# Designing a minibinder against peptide deformylase

Target, bacterial peptide deformylase: MIRPILKYGDSGLHAPAAPVKAVTEEIQTLIDDMIKTMYAAPGVGLAAPQVGVGLRVFVIDISVGETPTELIAMVNPSFETCNDDASITEEEGCLSLPGFSAVVERRKQVVVSGLDRNGRPQKIEGEGLLARAFQHEMDHLNGTLFVDRLRGIKRELIIRRIAKLRRNRKW

Starting binder: QEFRFDLSDGSPRASLRILRRFKRFVRENGFSEEARRDFREILRHFRRNGLKRALEELLSFFLQ

Co-folded model of the target and the binder:
């Protein structure tokens, strides 16, 4: 089932997600719905809070459906310690902030561990776009959007623009 | 209409123009059905022409 994607301002996007206690059939159905929703959007990733579910689950596919083995579903993800602290700034967008983008600083490389859709441990090293996607989706699970990583006036201009769109019933 | 994005030129330089126009279109019109259709056409174009940098920039714009 395709699920509605929440927009900035919804309290569900700004609250930390809860851990999944067990990977049940309901969690597997959620993951399937999130994958369908991500591809229909379209998007490179999707976090459960974006579909109104406050659980620590995300999906990522940097191939956008072209390479089945690149589809990732992660339950209870966490970053592992990495010795490389290098970062890069690149433009990001998000379907929860439609029409907005900004340059965001992210680590060039991350290692993410968690459970797969079957409840089995998995550990994935990400670089480049995948590393950015992992960090972007992890932020959603922590109640953070890319706009919250911006500093100063740039962040305020986006938030003011969204507030104006909401007042005019265009959000 | 059929000239909203010039996809006849597969060069990296043309890809920069395509990306700028597409980002502007999305900023002005949101993620409409038209924008989603344009995304898929641009994605296919960048893949077909091996435009790896442009492809990554497009996909970063579509993180969730």
């Amino acid at each position: 089932m395709i699920r509605p994607i929440l927009k900035y301002g919804d309290s569900g996007l700004h609250a930390p997600a809860a851990p999944v206690k067990a990977v049940t059939e309901e969690i597997q159905t959620l993951i399937d719905d999130m994958i369908k929703t991500m591809y229909a959007a379209p998007g490179v990733g999707l976090a459960a809070p974006q579909v109104g579910v406050g659980l620590r689950v995300f999906v990522i596919d940097i191939s956008v459906g072209e390479t089945p083995t690149e589809l990732i579903a992660m339950v209870n993800p966490s970053f592992e310690t990495c010795n490389d602290d290098a970062s890069i700034t690149e433009e990001e967008g998000c379907l929860s902030l439609p029409g907005f983008s900004a340059v965001v600083e992210r680590r060039k490389q991350v290692v993410v561990s968690g459970l797969d859709r079957n409840g089995r441990p998995q550990k994935i090293e990400g670089e480049g776009l995948l590393a950015r996607a992992f960090q972007h989706e992890m932020d959603h699970l922590n109640g953070t959007l890319f706009v919250d990583r911006l500093r100063g006036i740039k962040r305020e201009l986006i938030i003011r623009r969204i507030a104006k769109l909401r007042r005019n019933r265009k959000w | 209409q059929e000239f909203r994005f010039d996809l006849s030129d597969g060069s990296p330089r043309a890809s920069l123009r395509i990306l700028r126009r597409f980002k502007r279109f999305v900023r002005e019109n949101g993620f409409s059905e038209e924008a989603r259709r344009d995304f898929r056409e641009i994605l296919r174009h960048f893949r077909r022409n091996g435009l790896k940098r442009a492809l990554e920039e497009l996909l970063s714009f579509f993180l969730q």

All structures and outcomes here are computed from predicted models of the binding interface, not measured.

## Candidate 1

Problem: What does Arg47Tyr, in the binder's second helix, do to the starting design?

Solution: The predicted effect is negative. Arg47 forms a salt bridge with target Glu66 and a hydrogen bond to the backbone of target Ser63. Tyrosine rests against both and bonds to the backbone of target Ile62, but has no charge. Losing the charge pair may explain the setback, although binder Arg44 picks up a bridge to Glu66. The starting design remains the running best.

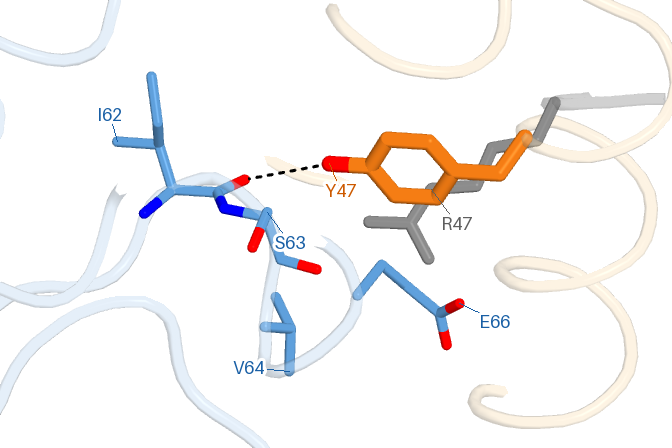
Arg47Tyr, with the old side chain in gray, the new one in orange, and target Ile62, Ser63, Val64 and Glu66 in blue. The close-ups each come from a single predicted structure, whose polar contacts are dashed; the text goes by what most predictions agree on, which may be fewer bonds.

## Candidate 2

Problem: How does Gln64Asn, which shortens the binder's C-terminal side chain, fare?

Solution: The modelled interaction gets stronger. The residue keeps its backbone hydrogen bonds to target Gln50, His136 and His140. Glutamine lies against target Gly43, Gly45, Leu46 and Leu95, whereas asparagine retains the Leu95 contact and bonds to the backbones of Gly45 and Leu95. The shorter amide seems to fit this site better, and Gln64Asn is carried forward.

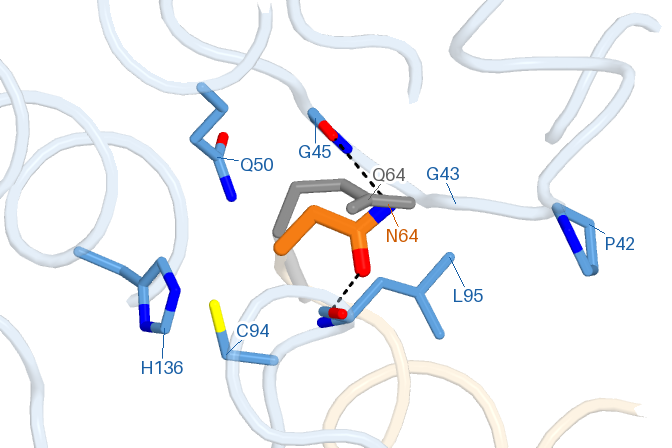
Gln64Asn among target Gly45, Gln50, Leu95 and His136.

## Candidate 3

Problem: What follows from Arg36Ser in the binder's second helix?

Solution: The prediction is essentially unchanged. Serine makes a hydrogen bond to the backbone of target Ala41, just as arginine does, suggesting that length and charge matter little here. The running best keeps Arg36.

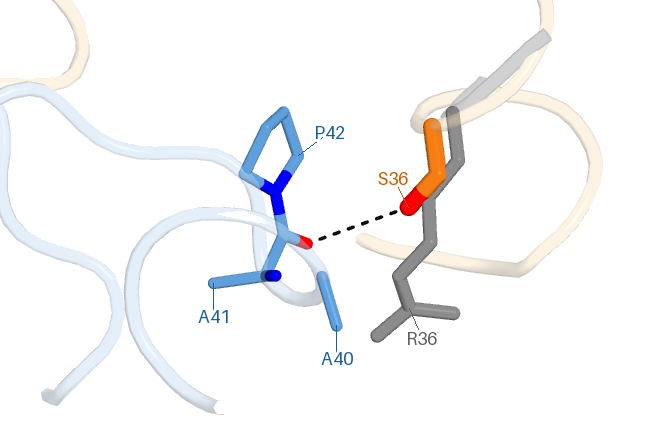
Arg36Ser beside target Ala40, Ala41 and Pro42.

## Candidate 4

Problem: What happens when Arg47Asn in the second helix joins Leu63Val and Asn64Arg in the binder's tail?

Solution: The candidate comes out far behind in the prediction and is dropped. In the running best, Arg47 pairs with target Glu66, Leu63 nestles among target Val44, Glu92, Arg132, Ala133 and His136, and Asn64 ties down the tail with hydrogen bonds. The mutated binder cannot be placed reliably, so its contacts are unknown, and no single mutation can be blamed.

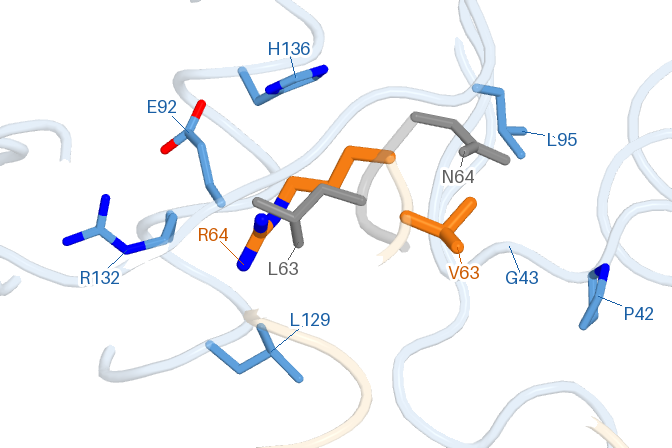
Asn64Arg and Leu63Val with target Pro42, Glu92, Leu95, Arg132 and His136.

## Candidate 5

Problem: How does the binder respond to Phe31Arg in a loop, Leu43Phe in the second helix and Glu57Arg in the third?

Solution: Together they are predicted to boost binding greatly. Arg31 keeps phenylalanine's contact with target Leu95 and adds a hydrogen bond to the backbone of target Pro42. Phe43 reaches target Glu66 as well as Val64. Glu57Arg removes a negative charge near target Glu91, though the arginine only grazes target Glu90.

Elsewhere, binder Arg27 gains bonds to target Glu91 and Ser101, while some hydrogen bonds to the target backbone disappear. Reduced repulsion and broader packing plausibly help, but their shares cannot be separated. All three mutations enter the running best.

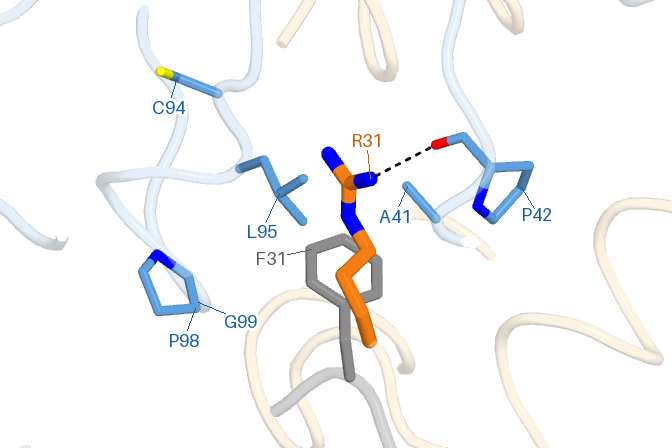
Phe31Arg near target Ala41, Pro42, Leu95 and Pro98.

## Candidate 6

Problem: What is the effect of Arg36Pro in the binder's second helix with Phe61Leu in the third?

Solution: The modelled interaction gets much weaker. Pro36 still touches target Pro42 but loses Ala41, and Leu61 still touches target Glu91 but loses Ser101. Binder Arg27 also gives up its bonds to Glu91 and Ser101. Proline may strain the helix, and leucine offers less surface than an aromatic ring, so either could be responsible. Neither is kept.

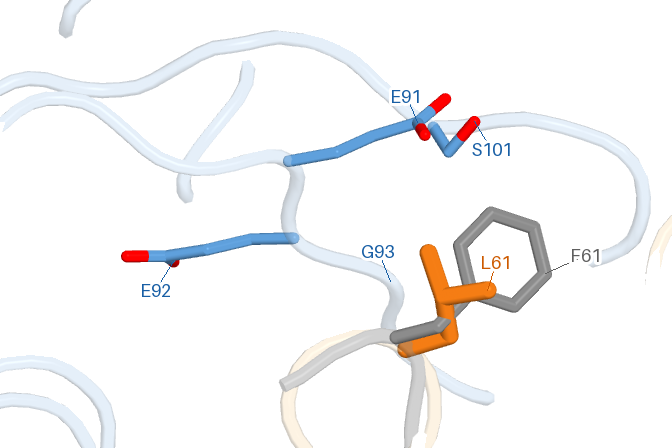
Phe61Leu beside target Glu91, Glu92, Gly93 and Ser101.

## Candidate 7

Problem: Where do Glu34Ser in the second helix and Glu56Asp in the third leave the binder?

Solution: It comes out ahead in the prediction. Position 34 has no lasting target contact before or after, and either acid at position 56 merely brushes target Leu129, so direct contacts do not explain the gain. Elsewhere, binder Arg40 bonds to the backbone of target Val64 and binder Phe43 reaches target Ser63, while binder Arg53 loses a salt bridge to target Glu90. Both mutations are carried forward.

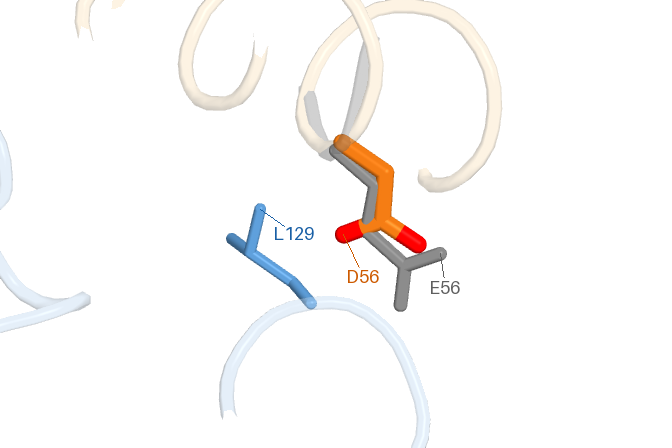
Glu56Asp next to target Leu129.

## Candidate 8

Problem: What does Asn64Gln do by restoring the binder's original terminal residue?

Solution: It is predicted to diminish binding. Glutamine preserves asparagine's hydrogen bonds to target Pro42, Gln50 and His140, and the residue adds bonds to target Leu95 and His136 and a contact with Gly43. These contacts do not account for the loss, but the comparison favors asparagine in both directions, perhaps because the longer side chain fits less comfortably. Asn64 stays.

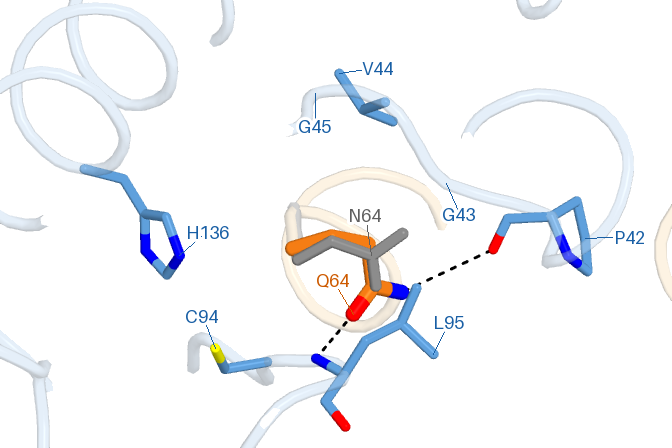
Asn64Gln among target Pro42, Gly43, Leu95 and His136.

## Candidate 9

Problem: How do Arg47Leu in the binder's second helix and Asn64Tyr at its terminus perform together?

Solution: The predicted effect is strongly negative. Arg47 lies against target Glu66 and bonds to Thr67, whereas leucine finds no stable partner. Tyr64 leans on target Gly45 and Leu46 and retains the backbone bond to Gln50, but loses the bonds to Pro42 and His140. Binder Arg27 and Arg31 also lose their earlier polar bonds. Either the lost charge or the bulky ring could contribute, and both mutations are discarded.

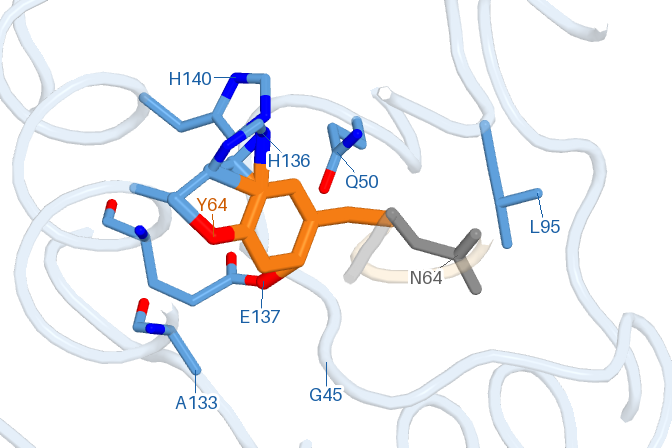
Asn64Tyr with target Gly45, Gln50, Leu95, His136 and His140.

## Candidate 10

Problem: What comes of Leu55Lys in the binder's third helix?

Solution: Predicted binding holds about level. Neither side chain engages the target consistently, which may be why a charge is tolerated. New contacts elsewhere, including binder Leu59 against target Val64, bring no clear advantage, and Leu55 is retained.

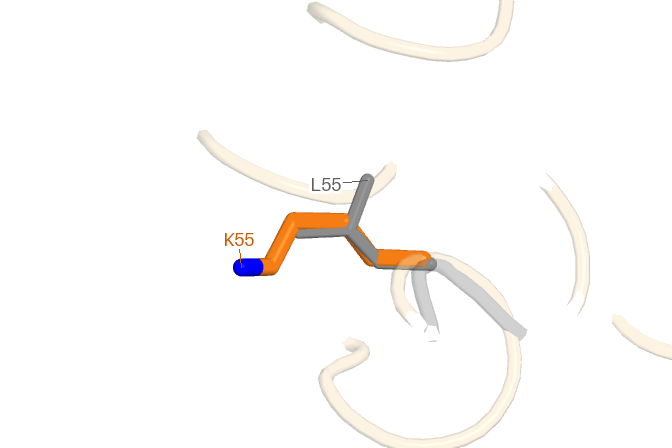
Leu55Lys, with no target residue near enough to draw.

## Candidate 11

Problem: How does Arg27Lys in the binder's first helix compare with the running best?

Solution: The two are roughly tied in the prediction. Lysine keeps the contact with target Gly99 and the hydrogen bond to Ser101, loses the salt bridge to target Glu91, and gains packing against Phe100. The new contact may offset the loss, or that bridge may contribute little. Arg27 remains.

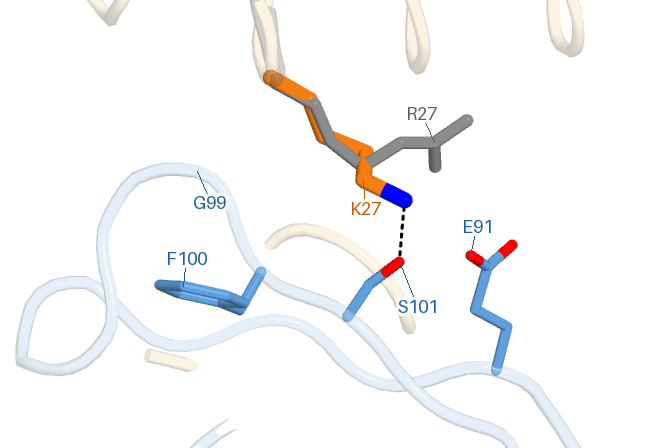
Arg27Lys beside target Glu91, Gly99, Phe100 and Ser101.

## Candidate 12

Problem: What results from the binder loop mutations Phe5Tyr and Ser32Asn, combined with Arg36Lys in the second helix?

Solution: The predicted effect is about neutral. Positions 5 and 32 make no persistent target contact in either form. Arg36 rests on target Pro42, while lysine only skims Ala40, Ala41 and Pro42, again suggesting that arginine is dispensable here. Binder Asn64 gains a bond to the backbone of target Gly45, but the running best is unchanged.

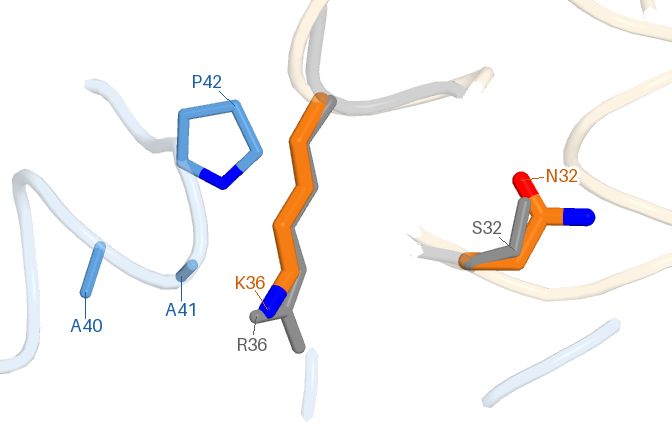
Arg36Lys and Ser32Asn with target Ala40, Ala41 and Pro42.

## Candidate 13

Problem: What do Asp56Asn, Leu59Tyr and Phe61Trp do in the binder's third helix?

Solution: They are predicted to diminish binding sharply, and none is adopted. Beforehand, Asp56 grazes target Leu129, Leu59 sits against hydrophobic target Val44 and Leu129, and Phe61 touches target Ser101 while its backbone bonds to Gly93. Afterward, no trustworthy bound arrangement emerges. The larger rings may crowd the interface, but there are no reliable contacts to confirm this.

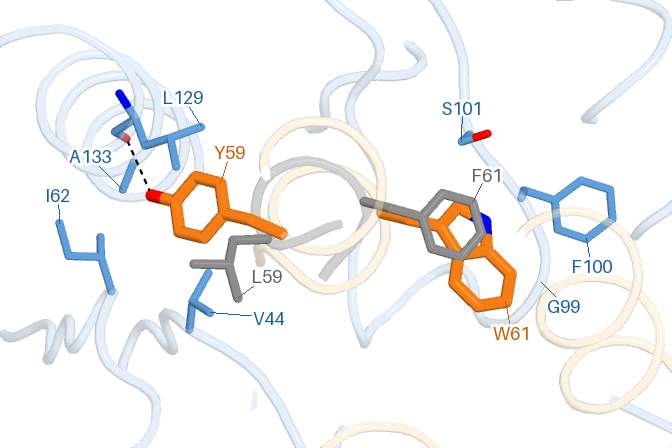
Leu59Tyr and Phe61Trp with target Val44, Ile62, Ser101 and Leu129.

## Candidate 14

Problem: What does the binder loop mutation Ser32Asn do alone?

Solution: The modelled interaction stays much the same, as it does when this mutation appears in candidate 12. Neither serine nor asparagine holds a target contact, and binder Asn64 simply trades a bond to the backbone of target Pro42 for one to Gly45. Ser32 stays.

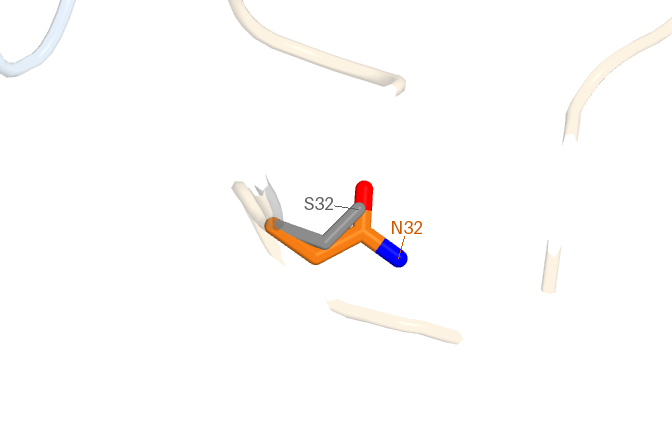
Ser32Asn, with no target residue within drawing range.

## Candidate 15

Problem: How does the binder fare with Lys23Asn in the first helix, Ser60Met in the third and Leu63Phe in the tail?

Solution: It falls far behind in the prediction. Asn23 lacks lysine's salt bridge to target Glu91. Met60 keeps the backbone pairing with target Gly93, but exchanges serine's bond to the Glu91 backbone for packing against target Glu90 and Leu129.

Phe63 lies against target Pro42, Gly43 and Val44, abandoning leucine's contacts with Glu92, Arg132, Ala133 and His136. The ring may be too large for that pocket, though the lost polar bonds could matter as much. The set is rejected.

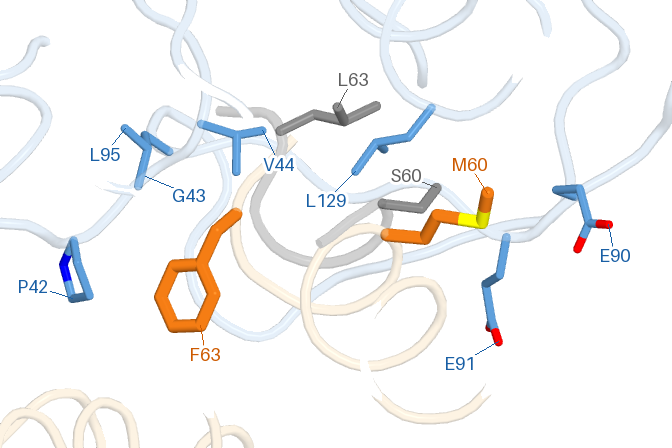
Leu63Phe and Ser60Met with target Pro42, Val44, Glu90, Glu91 and Leu129.

## Candidate 16

Problem: What is the outcome of Ile18Leu and Glu28Arg in the binder's first helix?

Solution: There is no clear change in predicted binding. Neither position maintains contact with the target before or after, which probably explains why even a charge reversal has so little effect. The running best stands.

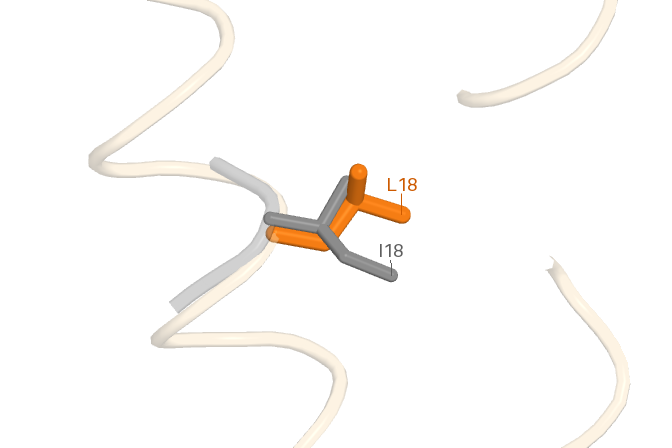
Ile18Leu, with no target residue close enough to show.

## Candidate 17

Problem: What happens with Arg36Ile, Arg44Ala and Arg47Pro, all in the binder's second helix?

Solution: The modelled interaction becomes far weaker, and the binder's placement is too uncertain to read new contacts. In the running best, Arg36 touches target Pro42, Arg44 forms a salt bridge with target Glu66, and Arg47 contacts target Glu66 and Thr67. Removing positive charge near Glu66 and putting proline in a helix are both plausible causes. The arginines are kept.

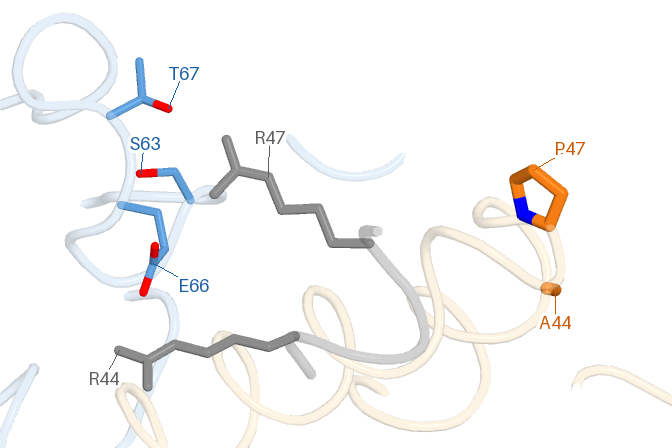
Arg47Pro and Arg44Ala, laid onto the earlier design's pose, near target Ser63, Glu66 and Thr67.

## Candidate 18

Problem: How do Arg31Met in a loop, Phe62Trp in the third helix and Asn64Tyr at the terminus affect the binder?

Solution: The predicted effect is large and negative. Met31 loses arginine's bond to target Pro42 and its contact with Leu95. Trp62 preserves the packing against target Pro42 and the backbone pairing with Val44. Tyr64 touches target Gly45 and Cys94 and pairs with the Leu95 backbone, but loses the bonds to Pro42, Gln50 and His140. Both candidates containing Tyr64 fare badly, which casts suspicion on it without isolating it. None of these mutations is kept.

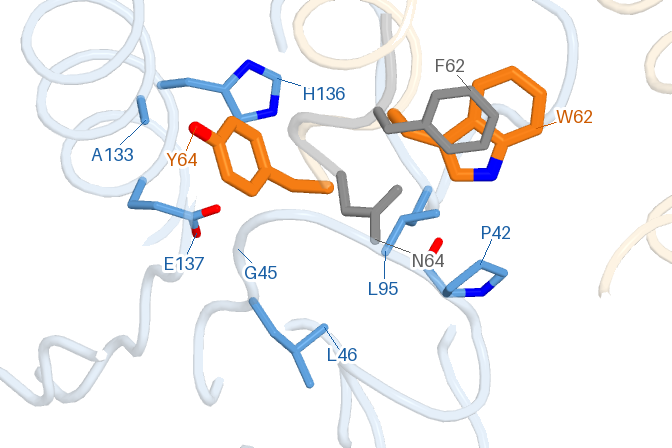
Asn64Tyr and Phe62Trp with target Pro42, Gly45, Leu95 and His136.

## The resulting design

The best design comes from candidate 7 and carries Phe31Arg, Glu34Ser, Leu43Phe, Glu56Asp, Glu57Arg and Gln64Asn. It comes out far ahead of the start in the prediction, with a confidently modelled interface.

Final binder: QEFRFDLSDGSPRASLRILRRFKRFVRENGRSESARRDFREIFRHFRRNGLKRALDRLLSFFLN

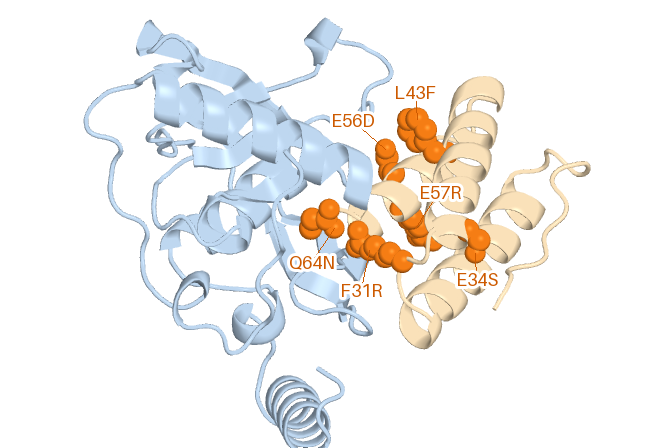
The whole final complex, with the target in pale blue, the binder in pale orange and side chains that differ from the start as orange spheres.

## What this target wants from a binder

The predictions favor a closely fitting C-terminal segment. The backbones of binder Ser60 and Phe61 pair with target Gly93, and those of binder Phe62 and Leu63 with target Val44 and Gly45. Leucines at binder positions 59 and 63 supply hydrophobic packing around target Val44. The clearest preference is for asparagine over glutamine at position 64, whose backbone bonds to target Gln50 and His140.

They also favor positive side chains facing the target's acids: binder Lys23 and Arg27 at target Glu91, binder Arg57 at target Glu90, and binder Arg44 and Arg47 at target Glu66. Lysine serves about as well at position 27, while tyrosine is a poorer choice at 47. Binder Arg31, bonding to target Pro42, and the aromatic Phe43, covering target Val64, belong to the largest predicted gain, though only as part of a group.

Binder positions 5, 18, 28, 32 and 55 tolerate the mutations tried, and position 36 accepts serine or lysine. On the evidence of combined mutations, the predictions disfavor prolines in the second helix, stripping the arginines that face target Glu66, and bulkier side chains across positions 59 to 64.